# Tuning a nanobody against bacterial FabG

The target was FabG, the 3-oxoacyl-[acyl-carrier-protein] reductase of bacterial fatty acid synthesis. The site spanned two helices and the loop and strand between them, a lysine-rich surface with some acidic and nonpolar patches.

Target sequence, possibly only part of the protein: MEKQLDGYVAIVTGSTKGIGKAIAKDFAMKGADVVVIGTNKERAEKVVKELEQLGSKSFYKILDVSDFDAVHQAMDKVLQKMGKIDILVNNAGITKDNLLMKMSE

Starting nanobody: QVQLQESGGGLVQAGGSLRLSCAASGSILSITAADWDRQAPGKQRELVATINSAGRTNYADSVKGRFTISRDNAKNTVYLQMNSLKPEDTAVYYCNAVIKRPGGARQEYWGQGTQVTVSS

Predicted structure:
Amino acid sequence: MEKQLDGYVAIVTGSTKGIGKAIAKDFAMKGADVVVIGTNKERAEKVVKELEQLGSKSFYKILDVSDFDAVHQAMDKVLQKMGKIDILVNNAGITKDNLLMKMSE
Amino acid sequence: QVQLQESGGGLVQAGGSLRLSCAASGSILSITAADWDRQAPGKQRELVATINSAGRTNYADSVKGRFTISRDNAKNTVYLQMNSLKPEDTAVYYCNAVIKRPGGARQEYWGQGTQVTVSS
């Protein structure tokens, strides 16, 4: 029986602590590969290690979500490395227009 | 500490070939995904080739059929085979890889770049 999100790729912004971390772990438990976005390397690394223990092919990016060029570049690199993006949780408040532009490509 | 180093660049005549290498130094378990980008003088950096975490490859239209990306995890190296080179392929080539380290999380790394110059 496949997990609900098996084969899905998700990005969760603000996912190194709090609600974002909880969402990232829930997605990984459901079978998703989750990309962790945050500003603190040590917390991000710890979260990704937890997701890997749940079977997720996760990695992290350290990213200031107010920097729109950095957001665009990060989304491009996630698409390149993971092959797709199925779910975006905008917990840190990245504008939707930047994300839609990358997804339409 | 992990570092990526590109090599294999240089001067080559149009129609020639080069193989670029991107070697990961340090303690690593695997390279899980990788890209090659390039940047010509005065131009924006552009994607050239990718090998994603599922092992699928994709190429920029301008290099399809001429360039091949590959990965050798036994050697901790990503390659870009460049055939039928054209002057417009002149650029600094950069590798970018997601690497799993022993006891560490998967993390993204960047190389410093290697110059490729194609003369007519």

All structures and outcomes here came from modelling, and none was checked at the bench. Numbering is sequential along each chain, with no antibody scheme. Every mutation was in the nanobody, and each variant was made from and compared with the best design so far, the template.

At the start, the nanobody's CDR3 lay across the target's E45 to E52 helix and F59 to K61 strand. CDR1, CDR2 and nearby framework residues met the other helix at target K77, Q80 and K81.

## CDR3 and the central strand

S30T+V98L was predicted to bind more tightly and became the template. Position 30 in CDR1 made no lasting contact as either residue, while L98 in CDR3 rested on target F59 and K81, as the valine had. Nanobody R106 gained a hydrogen bond to the target's S58 backbone, and nanobody E108 now packed on target F59 and K61. Nanobody D35 stopped packing on target K81, and nanobody R101 lost its salt bridge to target E45. The longer leucine may have fitted the aromatic ring and lysine stem better, but it was not tested alone.

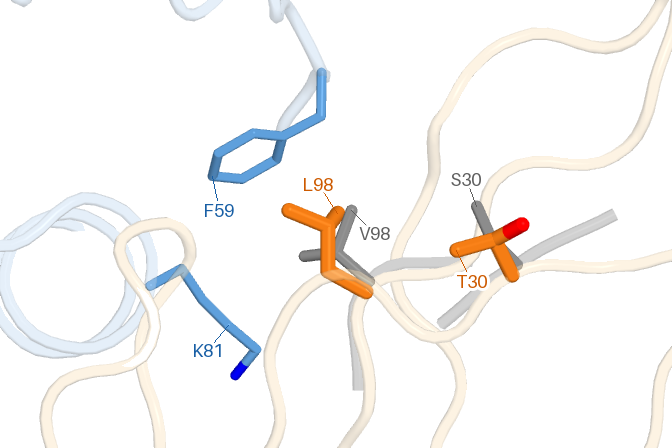
V98L and S30T with target F59 and K81, showing old side chains in gray, new ones in orange and target residues in blue. Only one of the repeated predictions is pictured each time, with dashes for its possible hydrogen bonds; some don't hold up in repeat predictions, and the text doesn't count them.

R106F was expected to hurt badly. In the template, this CDR3 arginine formed a salt bridge and a backbone hydrogen bond with target E52, lay along target K57, S58 and F59, and hydrogen-bonded to the S58 backbone. The variant could not be placed reliably on the target. A phenyl ring offers packing surface but no charge or hydrogen-bond donors, so it probably could not do all the arginine's jobs.

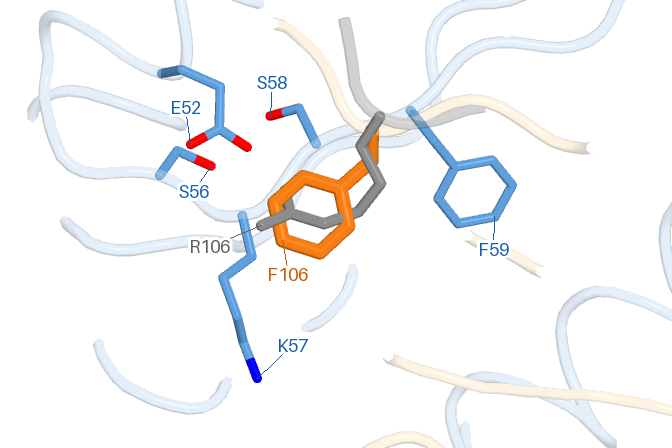
R106F beside target E52 and the S56 to F59 stretch.

R106L+E108D was predicted to bind far more weakly, with no dependable binding mode. Leucine removed the arginine's polar interactions. Nanobody E108, also in CDR3, had packed on target F59 and K61 and formed salt bridges with K61 and K81. Aspartate keeps that charge but has less reach, so either mutation could have contributed.

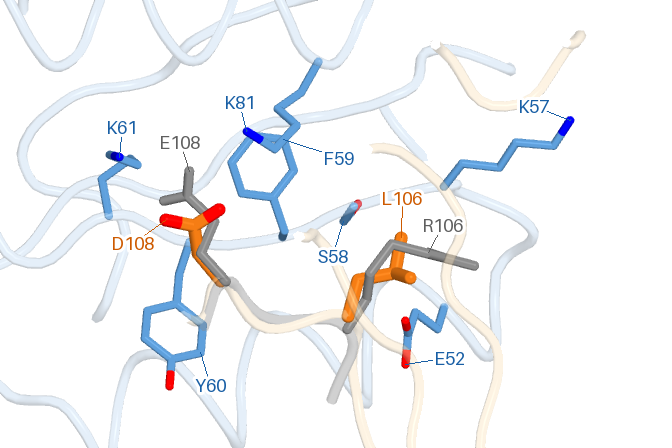
R106L and E108D overlaid on the template's pose, near target E52, F59, K61 and K81.

For L98K+G103L, the prediction was also much weaker binding, and the complex was left unresolved. Nanobody L98 had leaned on target F59 and K81, so a lysine there would bring like charges together. G103, further along CDR3, had hydrogen-bonded through its backbone to target K49, and leucine might have restricted that turn. The two effects could not be separated.

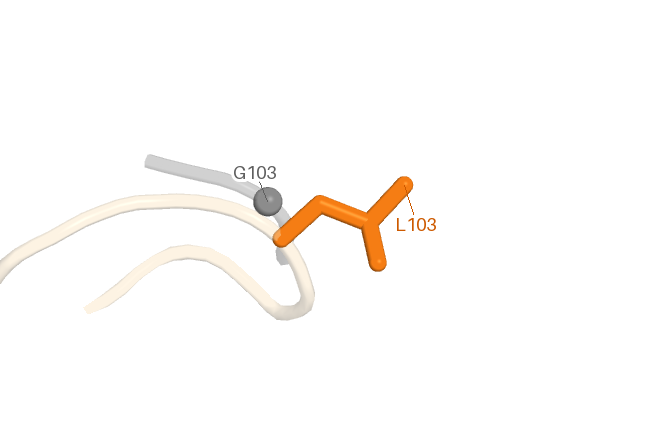
G103L overlaid on the template's pose, with no target residue near enough to draw.

## The lysine-rich helix and the CDR3 turn

D35G+A105P was expected to do considerable harm, and no credible placement emerged. D35 in CDR1 had formed salt bridges with target K77 and K81 and packed on Q80, all of which needed a side chain. A105 in CDR3 had sat against target E45 and V48, where proline might have distorted the loop.

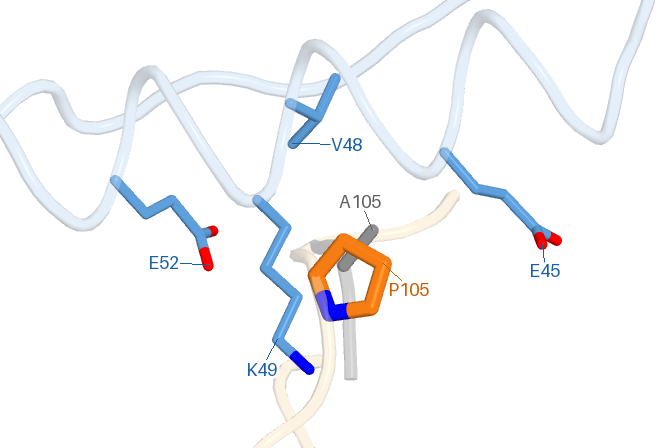
A105P beside target E45, V48, K49 and E52.

D35K on its own was predicted to weaken binding sharply. It replaced the acidic partner of target K77 and K81 with another positive charge, and the nanobody no longer had a well-defined position. Lost salt bridges and added repulsion were the likely causes.

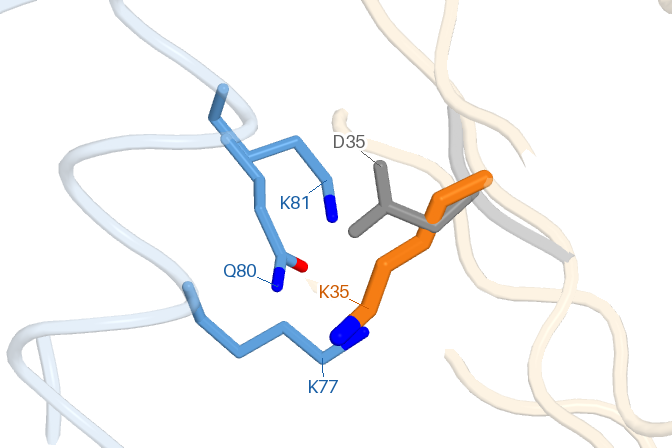
D35K overlaid on the template's pose, near target K77, Q80 and K81.

G104S+E108L was expected to hurt a great deal, leaving the docking uncertain. G104 in CDR3 had only grazed target K49 and E52. At position 108, leucine might still have packed on target F59, but it could not pair with K61 or K81. That seemed the likelier problem, although the serine was not tested separately.

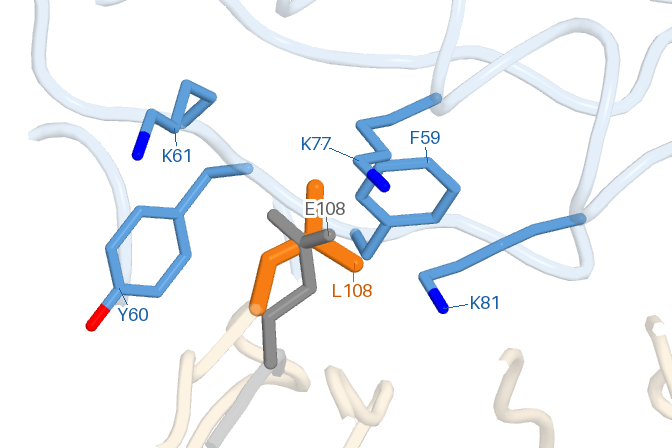
E108L among target F59, Y60, K61, K77 and K81.

Much weaker binding was predicted for D35Q+N96W, which gave no trustworthy complex. Glutamine kept position 35 polar but removed the charge facing target K77 and K81. N96 in CDR3 had hydrogen-bonded to the same K81, and a bulky tryptophan may have crowded it. Both mutations thus disturbed the surroundings of one lysine.

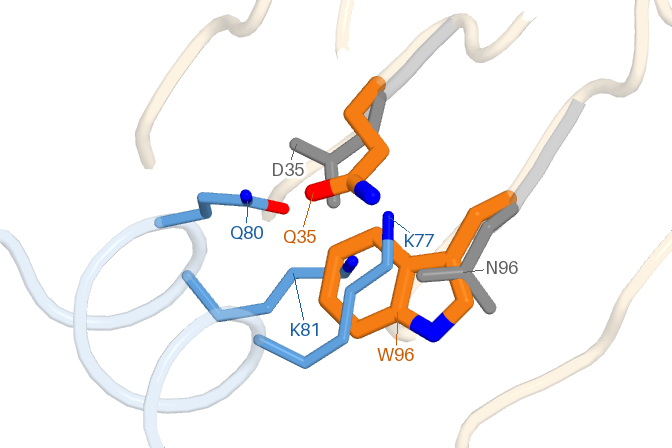
D35Q and N96W overlaid on the template's pose, near target K77, Q80 and K81.

## CDR2 and the end of the helix

S53V was predicted to bind more tightly and was carried forward. The CDR2 serine had made a backbone-to-backbone hydrogen bond with target K81 and also reached that backbone with its side chain. Valine kept the main-chain bond and gave up the side-chain one, packing on target M82 instead. Neighbouring nanobody N52 gained contact with target G83, while nanobody E108 lost its salt bridge to target K81. A compact nonpolar group beside the methionine was apparently worth more than the hydroxyl.

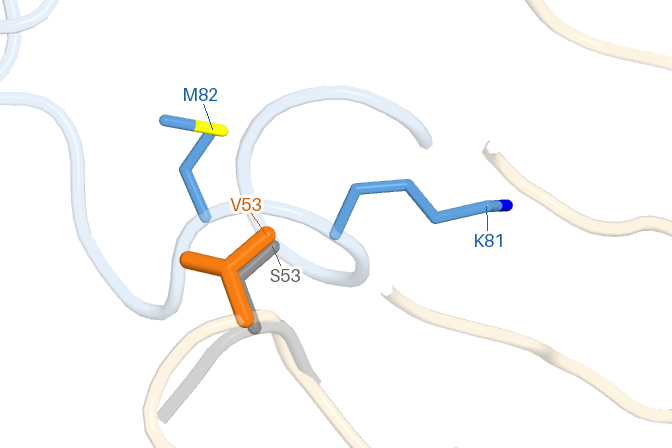
S53V beside target K81 and M82.

T50L+R106K was expected to hurt severely, and its placement was unreliable. T50 in CDR2 had hydrogen-bonded to the backbone of target Q80, which a leucine side chain cannot do. Lysine at 106 retained the positive charge for target E52 but lacked arginine's broad, flat hydrogen-bonding group. Neither mutation could be blamed alone.

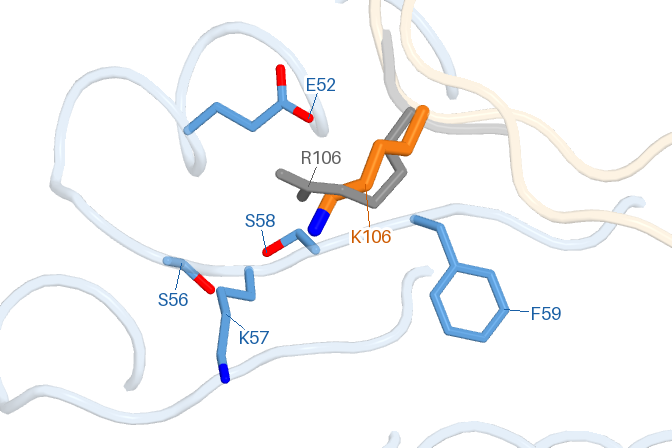
R106K beside target E52 and the S56 to F59 stretch.

## Charged positions in CDR1 and CDR3

D35Y+R106K was predicted to bind much more weakly, without a settled position on the target. Tyrosine put a large neutral ring where aspartate had paired with target K77 and K81. With position 106 also changed, the cost of swapping arginine for lysine remained unknown.

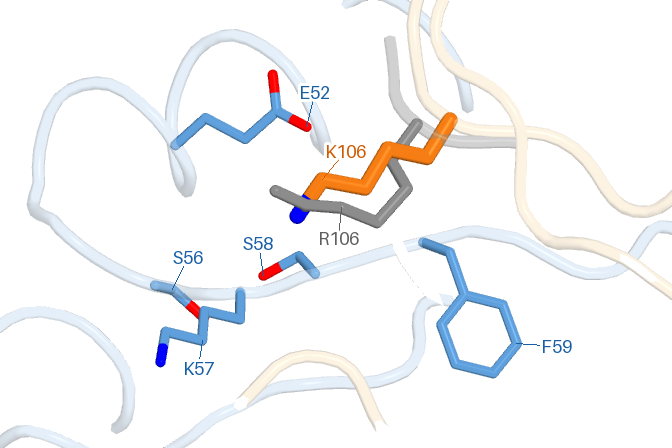
R106K with target E52, S56, K57, S58 and F59.

R101A was expected to make little difference, and the template kept its arginine. This CDR3 residue had formed a salt bridge with target E45 in the starting design, but by now had no persistent contact. Alanine had none either, so there was probably little to lose.

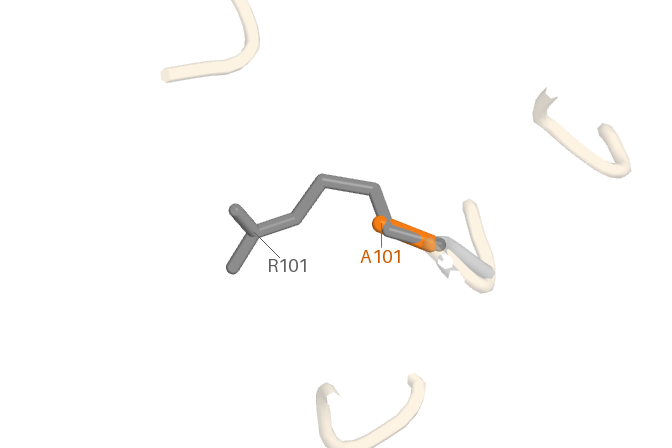
R101A, with no target residue close enough to show.

With D35A+E108L, predicted binding fell steeply and no convincing complex remained. The pair removed the acids facing target K77 and K81 on the helix and K61 on the strand. Nonpolar replacements presumably could not compensate those lysines.

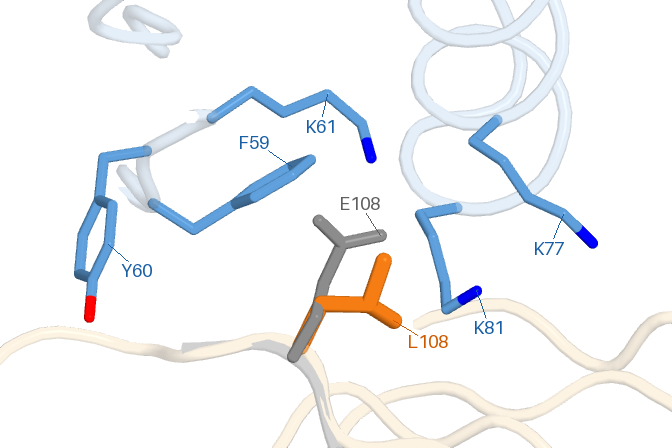
E108L overlaid on the template's pose, near target F59, K61, K77 and K81.

R106K+E108Y was likewise expected to be very damaging, with the binding mode in doubt. It altered the main nanobody contacts around target F59, from the E52 side and the K61 side. Tyrosine might in principle pack against F59, but it could not preserve the salt bridge to K61.

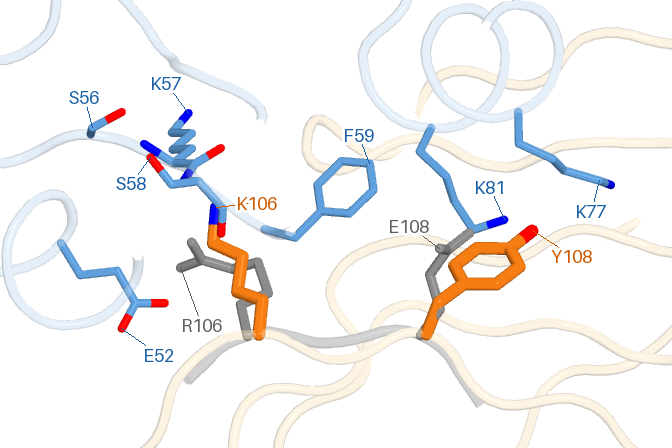
R106K and E108Y overlaid on the template's pose, near target E52, K57, F59 and K81.

A34D+E108Y was predicted to bind far more weakly and could not be positioned with any certainty. A34 in CDR1 had only brushed target K81. A new acid near that lysine did not rescue a variant lacking E108, and may itself have fitted poorly beside nanobody D35.

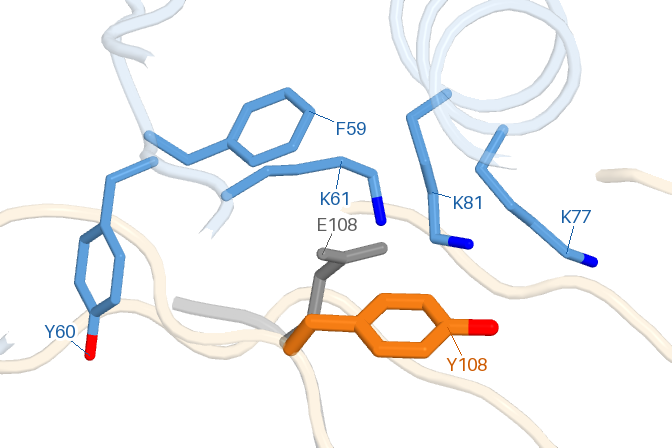
E108Y overlaid on the template's pose, near target F59, Y60, K61 and K81.

## The rim and the K57 loop

T32D+G104E was expected to help and became the template. T32 in CDR1 had made no regular contact, whereas D32 just reached target K57. E104 in CDR3 only skimmed target K49 and E52, as glycine had. Nanobody V53 gained packing on target K57 and nanobody A105 on target K49, while framework W110 lost its contact with target K77. Extra negative charge near the lysines may have been favorable, but neither acid formed a salt bridge, and their individual shares were unknown.

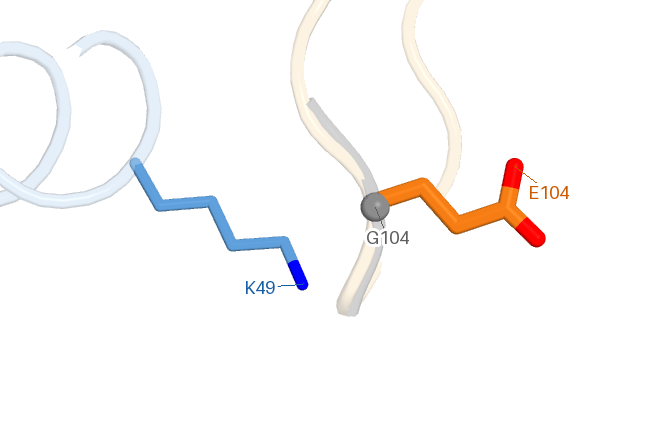
G104E beside target K49.

V53Y+K100N was predicted to bind more weakly. Tyrosine kept the backbone bond to target K81 and the packing on K57 but lost M82, perhaps because the ring was too large for that spot. In CDR3, K100 had packed against target E52 and formed a salt bridge with it, while the shorter, neutral asparagine hardly reached it. Nanobody N52 also lost target G83, although W110 regained target K77. Either mutation could have caused the decline.

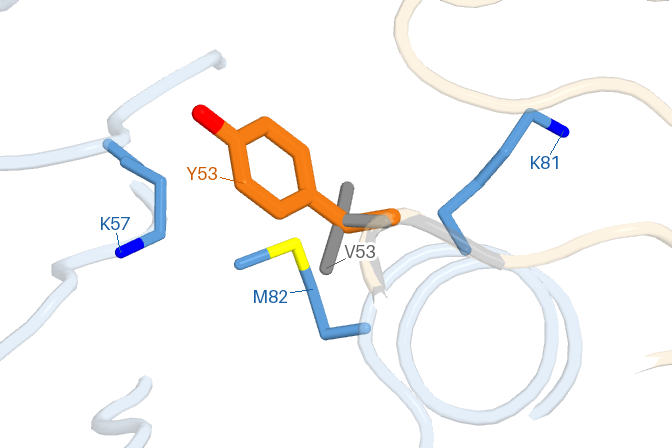
V53Y beside target K57, K81 and M82.

R106D was expected to hurt, although it still gave a defined complex. The backbone hydrogen bond to target E52 survived, but the salt bridge gave way to two acids close together. The contacts along target K57 to F59 disappeared, and nanobody K100 stopped packing on target E52. The contacts did not explain why this charge reversal cost less than R106F, which had been made on an earlier template.

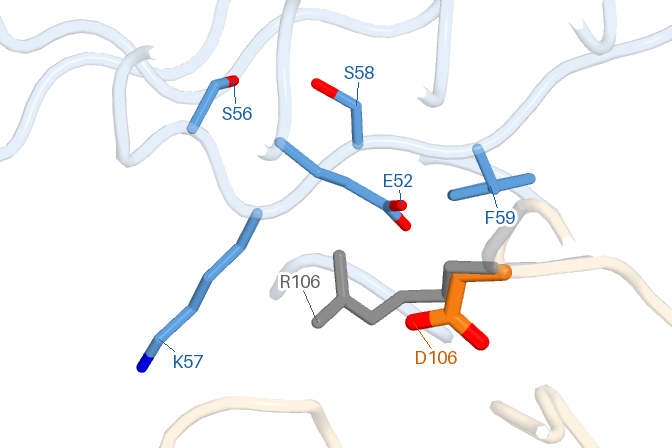
R106D beside target E52 and the S56 to F59 stretch.

## What FabG wants from a binder

The best design carried S30T+T32D+S53V+V98L+G104E. It was predicted to bind much more tightly than the starting nanobody, with a well-defined modelled interface.

Final nanobody: QVQLQESGGGLVQAGGSLRLSCAASGSILTIDAADWDRQAPGKQRELVATINVAGRTNYADSVKGRFTISRDNAKNTVYLQMNSLKPEDTAVYYCNALIKRPGEARQEYWGQGTQVTVSS

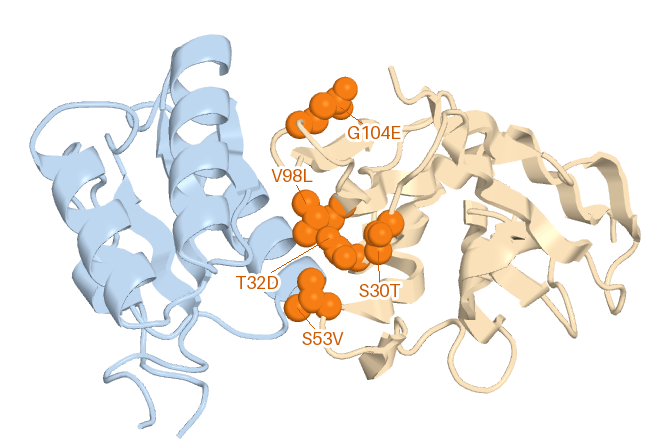
The final complex, with the target in pale blue, the nanobody in pale orange and side chains that differ from the start as orange spheres.

The predictions favored acids facing the target's lysines: nanobody D35 for target K77 and K81, backed by framework D37 at K77, and nanobody E108 for target K61 and, in the final model, K81. Target E52 called for the opposite charge, supplied by nanobody K100 and R106. The arginine also packed along target K57 to F59 and bonded to the S58 backbone, and no variant that replaced it matched its template.

Between these charges, the models favored modest aliphatic side chains. Nanobody V53 against target M82 was the only gain traced to a single mutation, while L98 on target F59 and K81 arrived in a pair. Nanobody T50 and N96 supplied hydrogen bonds to target Q80 and K81, and the small G103 and A105 lay against the helix bearing target K49, though these were only changed alongside other positions. Nanobody R101 appeared dispensable, and acids were accommodated at rim positions 32 and 104.

The predictions argued most directly against a positive charge at nanobody position 35 and against phenylalanine or aspartate at 106. With less certainty, because the mutations came in pairs, they also disfavored neutralizing D35, shortening or neutralizing E108, placing lysine at 98, and adding bulky rings at 53 or 96.